A phenylalanine on a loop, just past a pair of prolines, is the landmark of this site on the C-terminal domain-containing protein of the microcin J25-processing McjB type from Actinomycetes. Our starting binder is a 63-residue minibinder with three helices.

The target: MNRPLDAARPRLSPRRRLPARTAVAAACLLARLSPRHLRAVLSLLRRGARPATHDQALAARRDVTATSTLCAGRYCLQRSLAVVLLCRLRGTWPAWCTGVRMPPFAAHAWVEVDGRPVGEPEDVATYHVLITVPPK

The starting binder: MISEKKRKFLEKLLEYLKKFIKENPNSEQARRLKKFYDDLAEAVKKDDDELLEEAILDFKIDN

Modelled complex:
Amino acid sequence: MNRPLDAARPRLSPRRRLPARTAVAAACLLARLSPRHLRAVLSLLRRGARPATHDQALAARRDVTATSTLCAGRYCLQRSLAVVLLCRLRGTWPAWCTGVRMPPFAAHAWVEVDGRPVGEPEDVATYHVLITVPPK
Amino acid sequence: MISEKKRKFLEKLLEYLKKFIKENPNSEQARRLKKFYDDLAEAVKKDDDELLEEAILDFKIDN
Repeated sequence: MNRPLDAARPRLSPRRRLPARTAVAAACLLARLSPRHLRAVLSLLRRGARPATHDQALAARRDVTATSTLCAGRYCLQRSLAVVLLCRLRGTWPAWCTGVRMPPFAAHAWVEVDGRPVGEPEDVATYHVLITVPPK
Repeated sequence: MISEKKRKFLEKLLEYLKKFIKENPNSEQARRLKKFYDDLAEAVKKDDDELLEEAILDFKIDN
């Protein structure tokens, strides 16, 4: 049977896969909270975390999308929350961002490090940030 | 309080959304945006950052 070249992709060991799946599950629950509760939870979780580096946030993003087809697709809110939560499990915090653009109108959620979006298409630079929960 | 820079952007966003909704009255996107527009306009009128964040997060960002 096919143990394909893509075996390099399933290099997510149980040590990496379990925390990533846990972060995705938690992110999906957080996404259902009211905005007030979501902000409060993120502000609480941010406490004690060091600012993430770009590589740390990118690694977390890759782990999230590797373990969840939902987060690999169009569910940017759940993906961005999962990345933040996984970074927190690893002791760090990237800036969590939401924003909008026009024209045409679109809304998006992502993470940034030092003002740079992490693992996003370059057109994310056209979004105006409206909400952020930055490190510290 | 909503910062002056953010308020200026939001006023432009409101103008854009109002025009889009008026010019596309039968579009599915315009119907989805009507509630968002109303909530956003209220937050800006009241100069209320919490209402603003509520409007943004209540809008489904999944498209």

That phenylalanine is the target's F105, and the binder surrounds it with L13, Y16, L17, L33, F36 and F59. The binder's first helix also meets target residues M102, H128 and L130, while its third runs past P35, R39, A107 and I131.

Every structure and outcome here is a model's prediction, and none has been checked by experiment. Each step edits the best design so far, which we call the template.

## Step 1: F9A and F36L

Scoring places the F9A and F36L variant far below the template. The binder's F9 normally rests against target residues V100, M102, H128 and L130, and its F36 against F105. With both rings gone, the model cannot place the binder reliably. Lost hydrophobic surface is a likely cause, though we can't divide the blame between the edits.

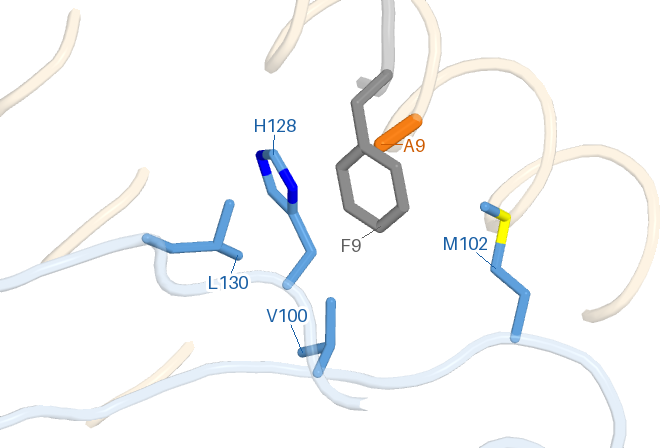
F9A beside target residues V100, M102, H128 and L130, with the old side chain in gray, the new one in orange and the target in blue. Each close-up shows one of several predicted models, with close polar atoms joined by dashes; only those that persist from model to model count as bonds in the text.

## Step 2: Y16F

Y16F seems to diminish predicted affinity drastically. Y16, on the binder's first helix, lies against the target loop at M102, P103 and F105, and the variant has no dependable docked structure. Only a hydroxyl has been removed, so that group appears to matter, but the starting contacts show no hydrogen bond to explain why. We keep the tyrosine.

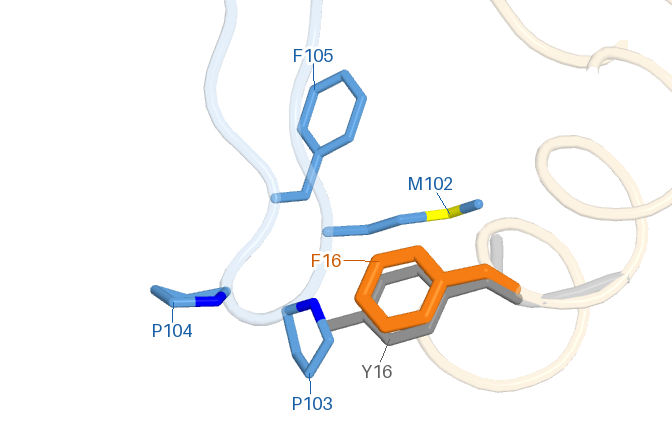
Y16F at the target's M102, P103, P104 and F105.

## Step 3: I61V

In the I61V variant, the modelled association with the target is weaker than in the template. Near the end of the third helix, I61 reaches the target's C76, T98, A107 and H108. Valine, one carbon shorter, retains only A107. It probably lacks the reach this position needs, and the edit is dropped.

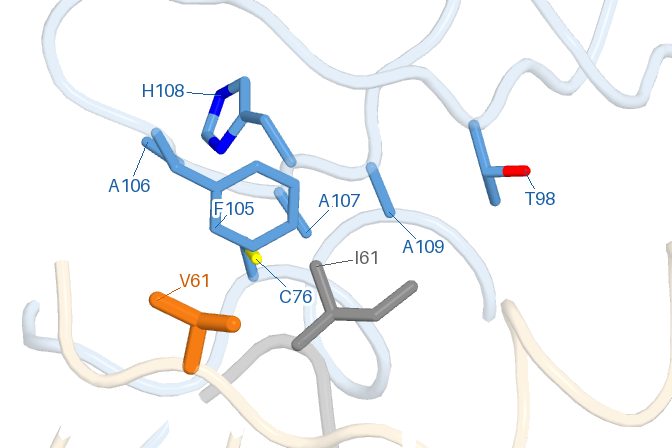
I61V among target residues including C76, T98, A107 and H108.

## Step 4: L13K and I56H

With L13K and I56H installed, the design is expected to be a far inferior binder. L13 sat against the target's M102 and F105, and I56 against L130 and I131. No trustworthy complex emerges for the variant. Putting a charge or a polar ring against such greasy partners could be costly, and either edit might be responsible.

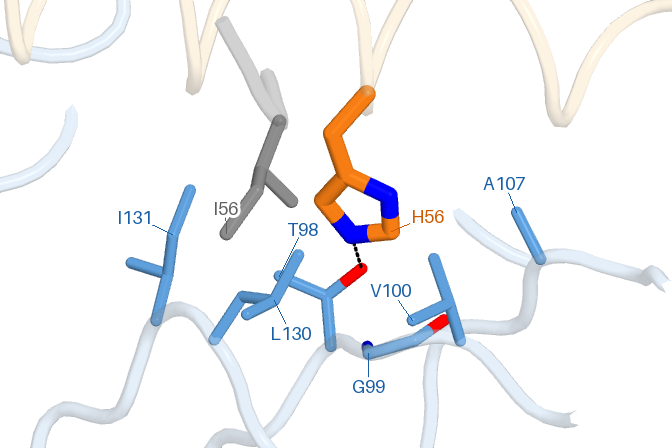
I56H near target residues including V100, L130 and I131.

## Step 5: K6R and I56R

The variant with K6R and I56R is judged about equivalent to the template in predicted binding. R6 keeps the lysine's hydrogen bond to the target backbone at L130 and adds one at V129. R56 leaves L130 and I131 to touch P35 and bond to the backbone of R32 and L33.

The whole binder shifts: its F9 and L10 lose L130, while its L57 trades P35 for V100 and A107. Gains and losses appear to cancel, so the template stays.

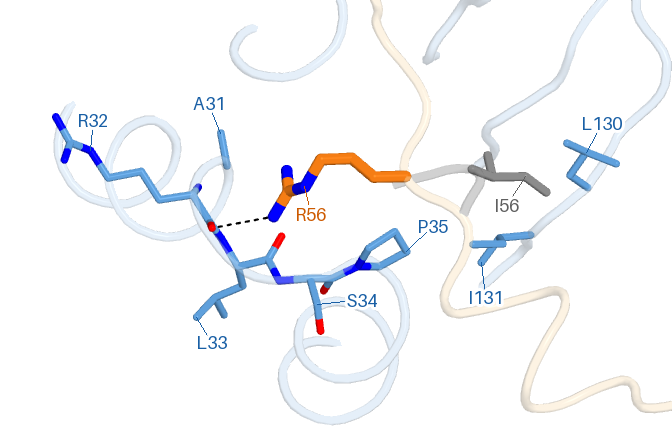
I56R with the target's R32, L33, P35, L130 and I131.

## Step 6: E54D and L57W

After E54D and L57W, the computed affinity is about the same. The binder's E54 touched target P35, whereas D54 forms a salt bridge with R39. W57 keeps the leucine's partners, P35 and I131, and spreads onto L38, R39, W96 and V133.

Elsewhere, Y16 gains a hydrogen bond to the target backbone at F105, but the binder's K6 and L10 come away from L130. That may offset the larger footprint, and neither edit is kept.

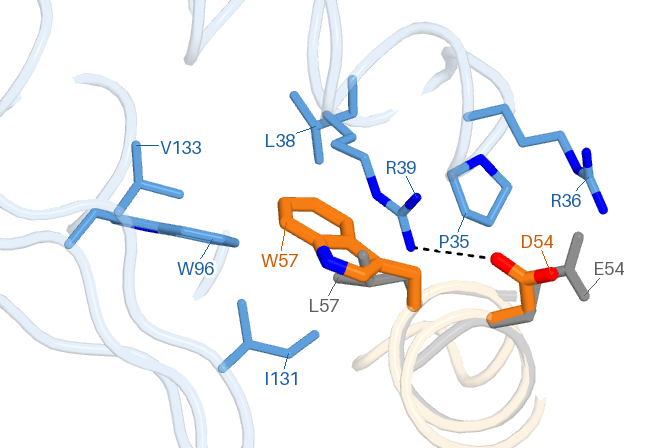
L57W and E54D near the target's P35, L38, R39, W96, I131 and V133, with the old binder overlaid on the new pose.

## Step 7: F9L and D58E

The prediction for F9L with D58E falls below the template. Leucine at binder position 9 still meets the target's H128 and L130 but loses V100 and M102, and the binder's I61 slips off T98. D58 only grazed target P35, and E58 finds no lasting partner. The smaller side chain at 9 is the likelier culprit, although it isn't tested alone.

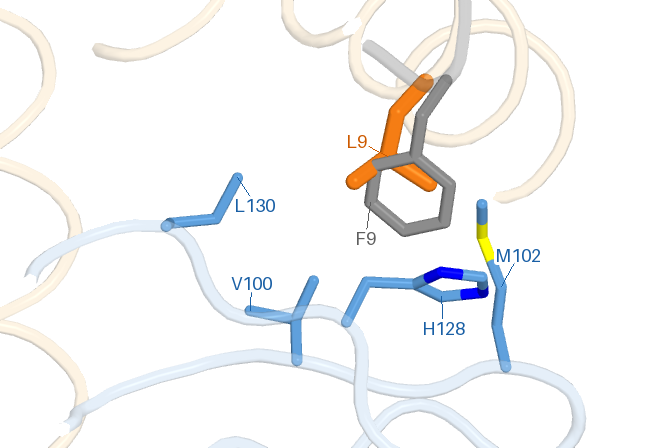
F9L facing the target's V100, M102, H128 and L130.

## Step 8: I56V

I56V seems to leave predicted affinity intact. Valine meets the target's L130 and I131 just as isoleucine does, suggesting that the extra carbon is dispensable here. The binder's D62 also picks up hydrogen bonds to Q78 and the backbone of C76 and L77 on the target, with no net benefit. The template is unchanged.

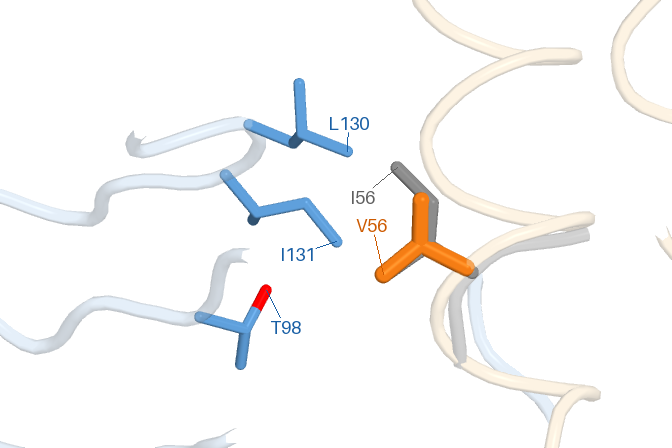
I56V beside the target's T98, L130 and I131.

## Step 9: Q29M and L52V

With Q29M and L52V, modelled binding is stronger than in the template. Q29, on the second helix, only brushed the target's F105, and M29 has no consistent contact. Neither leucine nor valine at 52, on the third helix, holds on to the target, and the binder's I61 loses T98.

The contacts don't explain this gain, though an effect on the binder's own fold is conceivable. Both edits enter the template.

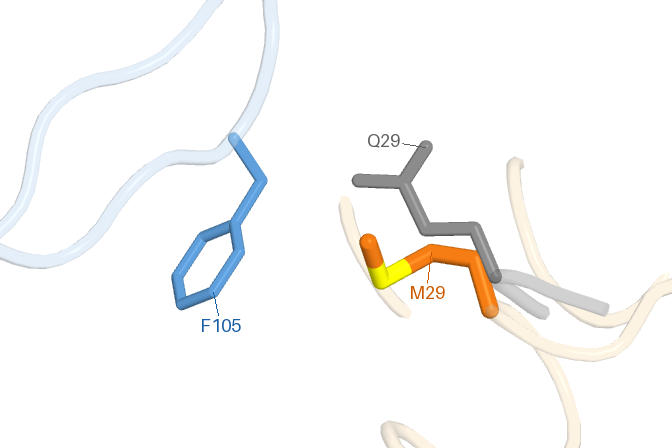
Q29M near the target's F105.

## Step 10: K6T and I61Q

Given K6T and I61Q, the design is expected to prove a superior binder. K6 lay against target L130 and bonded to its backbone, whereas T6 hydrogen-bonds to H128. Q61 leaves the isoleucine's patch of C76, L77, A107 and H108 to touch A31 and bond to the backbone of A31 and L33. Unlike valine, glutamine offers length and an amide suited to exposed backbone.

Among other binder residues, K5 now meets H128, Y16 meets P104 and V52 meets L130, while F9 and L10 lose L130. The new polar contacts plausibly help, but the credit belongs to the pair, and both join the template.

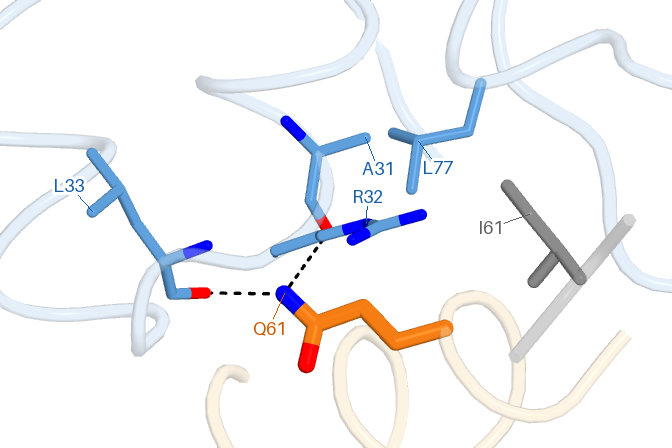
I61Q with the target's A31, R32, L33 and L77, the old binder superimposed on the new pose.

## Step 11: L10M and E53F

Predicted binding for L10M with E53F is judged worse than the template's. M10 settles against target L130, which L10 now only skims. F53 keeps I131 and adds nonpolar contact with P35, R39 and W96, but gives up the glutamate's salt bridge to R39.

The binder's D49 and E50 pair with R39 instead, and F9 regains L130, yet I56 loses V100 and I131, and Y16 loses P104. The bulky ring may be displacing useful neighbors. We keep neither edit.

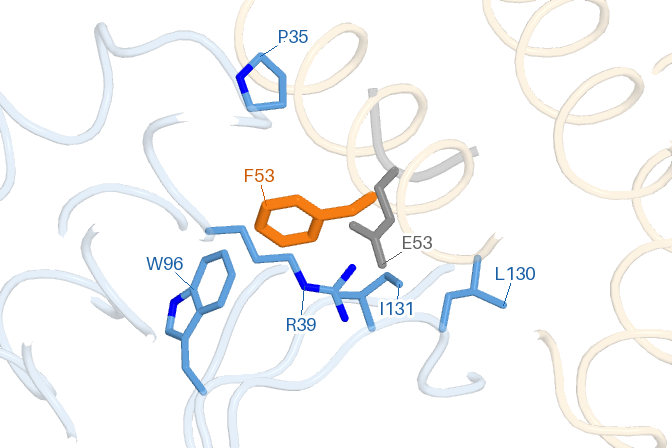
E53F among the target's P35, R39, W96, L130 and I131.

## Step 12: K12E and D58A

Following K12E and D58A, the calculated affinity is essentially unchanged. Binder position 12 only grazes target M102 with either charge. A58 brushes P35, where D58 had no steady partner, and the binder's N63 loses target Y75. Both edited positions look peripheral, and the template stands.

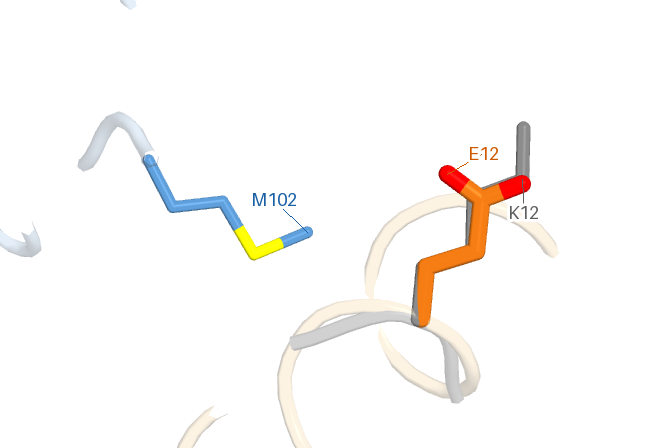
K12E next to the target's M102.

## Step 13: F9M and L13P

Scoring puts F9M with L13P far beneath the template. M9 keeps the target's H128 but, like leucine earlier, loses V100 and M102. P13 still touches M102 and F105 as L13 did, yet proline lacks the backbone NH that a helix relies on.

A distorted first helix could explain why Y16 comes off P104 and F105; the binder's V52 also loses L130. Both edits are plausible causes, and both are discarded.

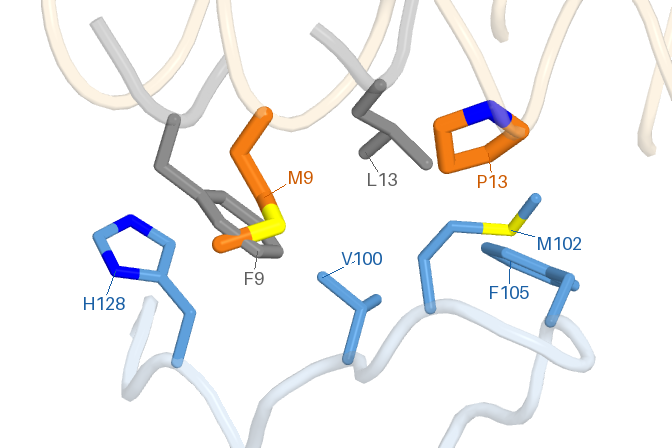
F9M and L13P against the target's V100, M102, F105 and H128.

## Step 14: K60M

K60M appears to enhance predicted affinity. On the third helix, K60 touched the target's L77 and A107 and hydrogen-bonded to the A107 backbone. M60 gives up that bond and L77 to lie across T98, A107, H108 and A109.

A flexible, uncharged side chain probably suits this strand surface better than lysine, enough to outweigh Y16 losing P104 and N63 losing Y75. As the only edit, K60M earns the credit and goes into the template.

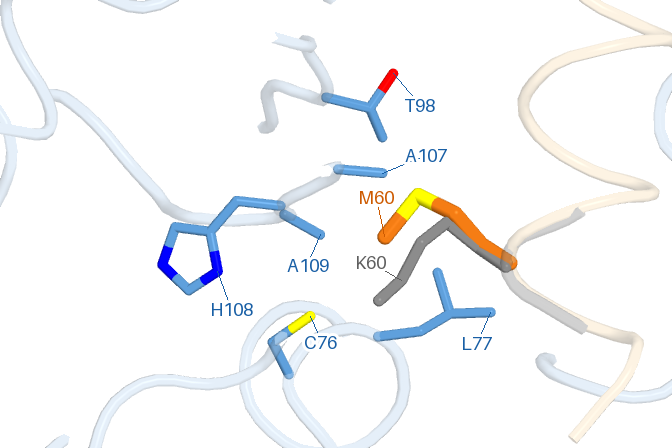
K60M with the target's C76, L77, T98, A107, H108 and A109.

## Step 15: L10Q and E54K

In the variant with L10Q and E54K, computed binding is weaker than in the template. Q10 loses the leucine's faint contact with target L130. K54 still touches P35, but the glutamate's salt bridge to R36 is gone, and a positive charge near R36 and R39 is probably unwelcome.

The binder's K5 and T6 also leave H128, and I56 leaves I131. New contacts from Y16 to P104 and the F105 backbone, and from E50 to P35, apparently don't compensate. The pair is set aside.

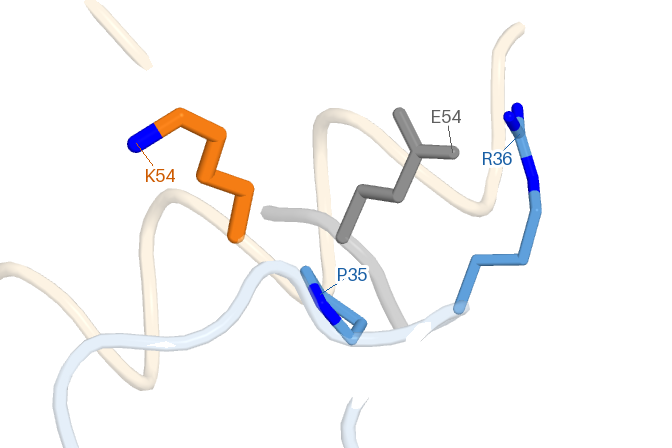
E54K beside the target's P35 and R36.

## Step 16: I56T

With I56T in place, the design is predicted to be a roughly equivalent binder. Threonine keeps the target's L130 and I131 and loses V100. Its branched shape resembles valine's, which may be enough here despite the hydroxyl. The template keeps its isoleucine.

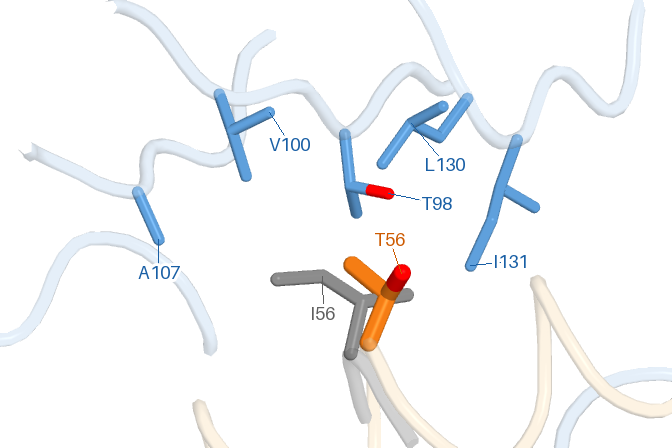
I56T near the target's T98, V100, A107, L130 and I131.

## What the target wants

The best design is the template from step 14, carrying K6T, Q29M, L52V, K60M and I61Q. It is predicted to bind far better than the start, and its interface is modelled with confidence.

Its sequence: MISEKTRKFLEKLLEYLKKFIKENPNSEMARRLKKFYDDLAEAVKKDDDELVEEAILDFMQDN

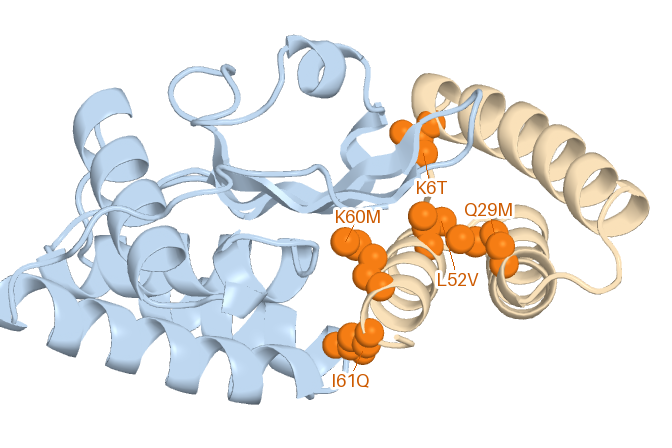
The final complex, with the target in pale blue, the binder in pale orange and side chains that differ from the start as orange spheres.

The predictions favor a hydrophobic cradle for the target's F105, built from binder residues L13, Y16, L17, L33, F36 and F59, with F9 covering V100 and M102. Position 16 wants tyrosine specifically. Every variant that replaced F9 or L13 fared worse, though always alongside another edit.

Along the binder's third helix, they favor methionine at 60 against the target's strands, and acidic residues at 53 and 54 facing R39 and R36. Glutamine at 61, bonding to target backbone, does well together with threonine at 6, bonding to H128. M29 and V52 help as a pair for unclear reasons. Positions 56 and 57 cover I131 and appear to allow some variety, while 12 and 58 seem to matter little.

The changes to avoid, on these predictions, are phenylalanine at 16 and valine at 61 and, less certainly, a smaller residue at 9, lysine or proline at 13, and loss of the acids facing the target's arginines. Extra contacts alone are a poor guide: the designs with W57 and F53 both add some without improving predicted binding.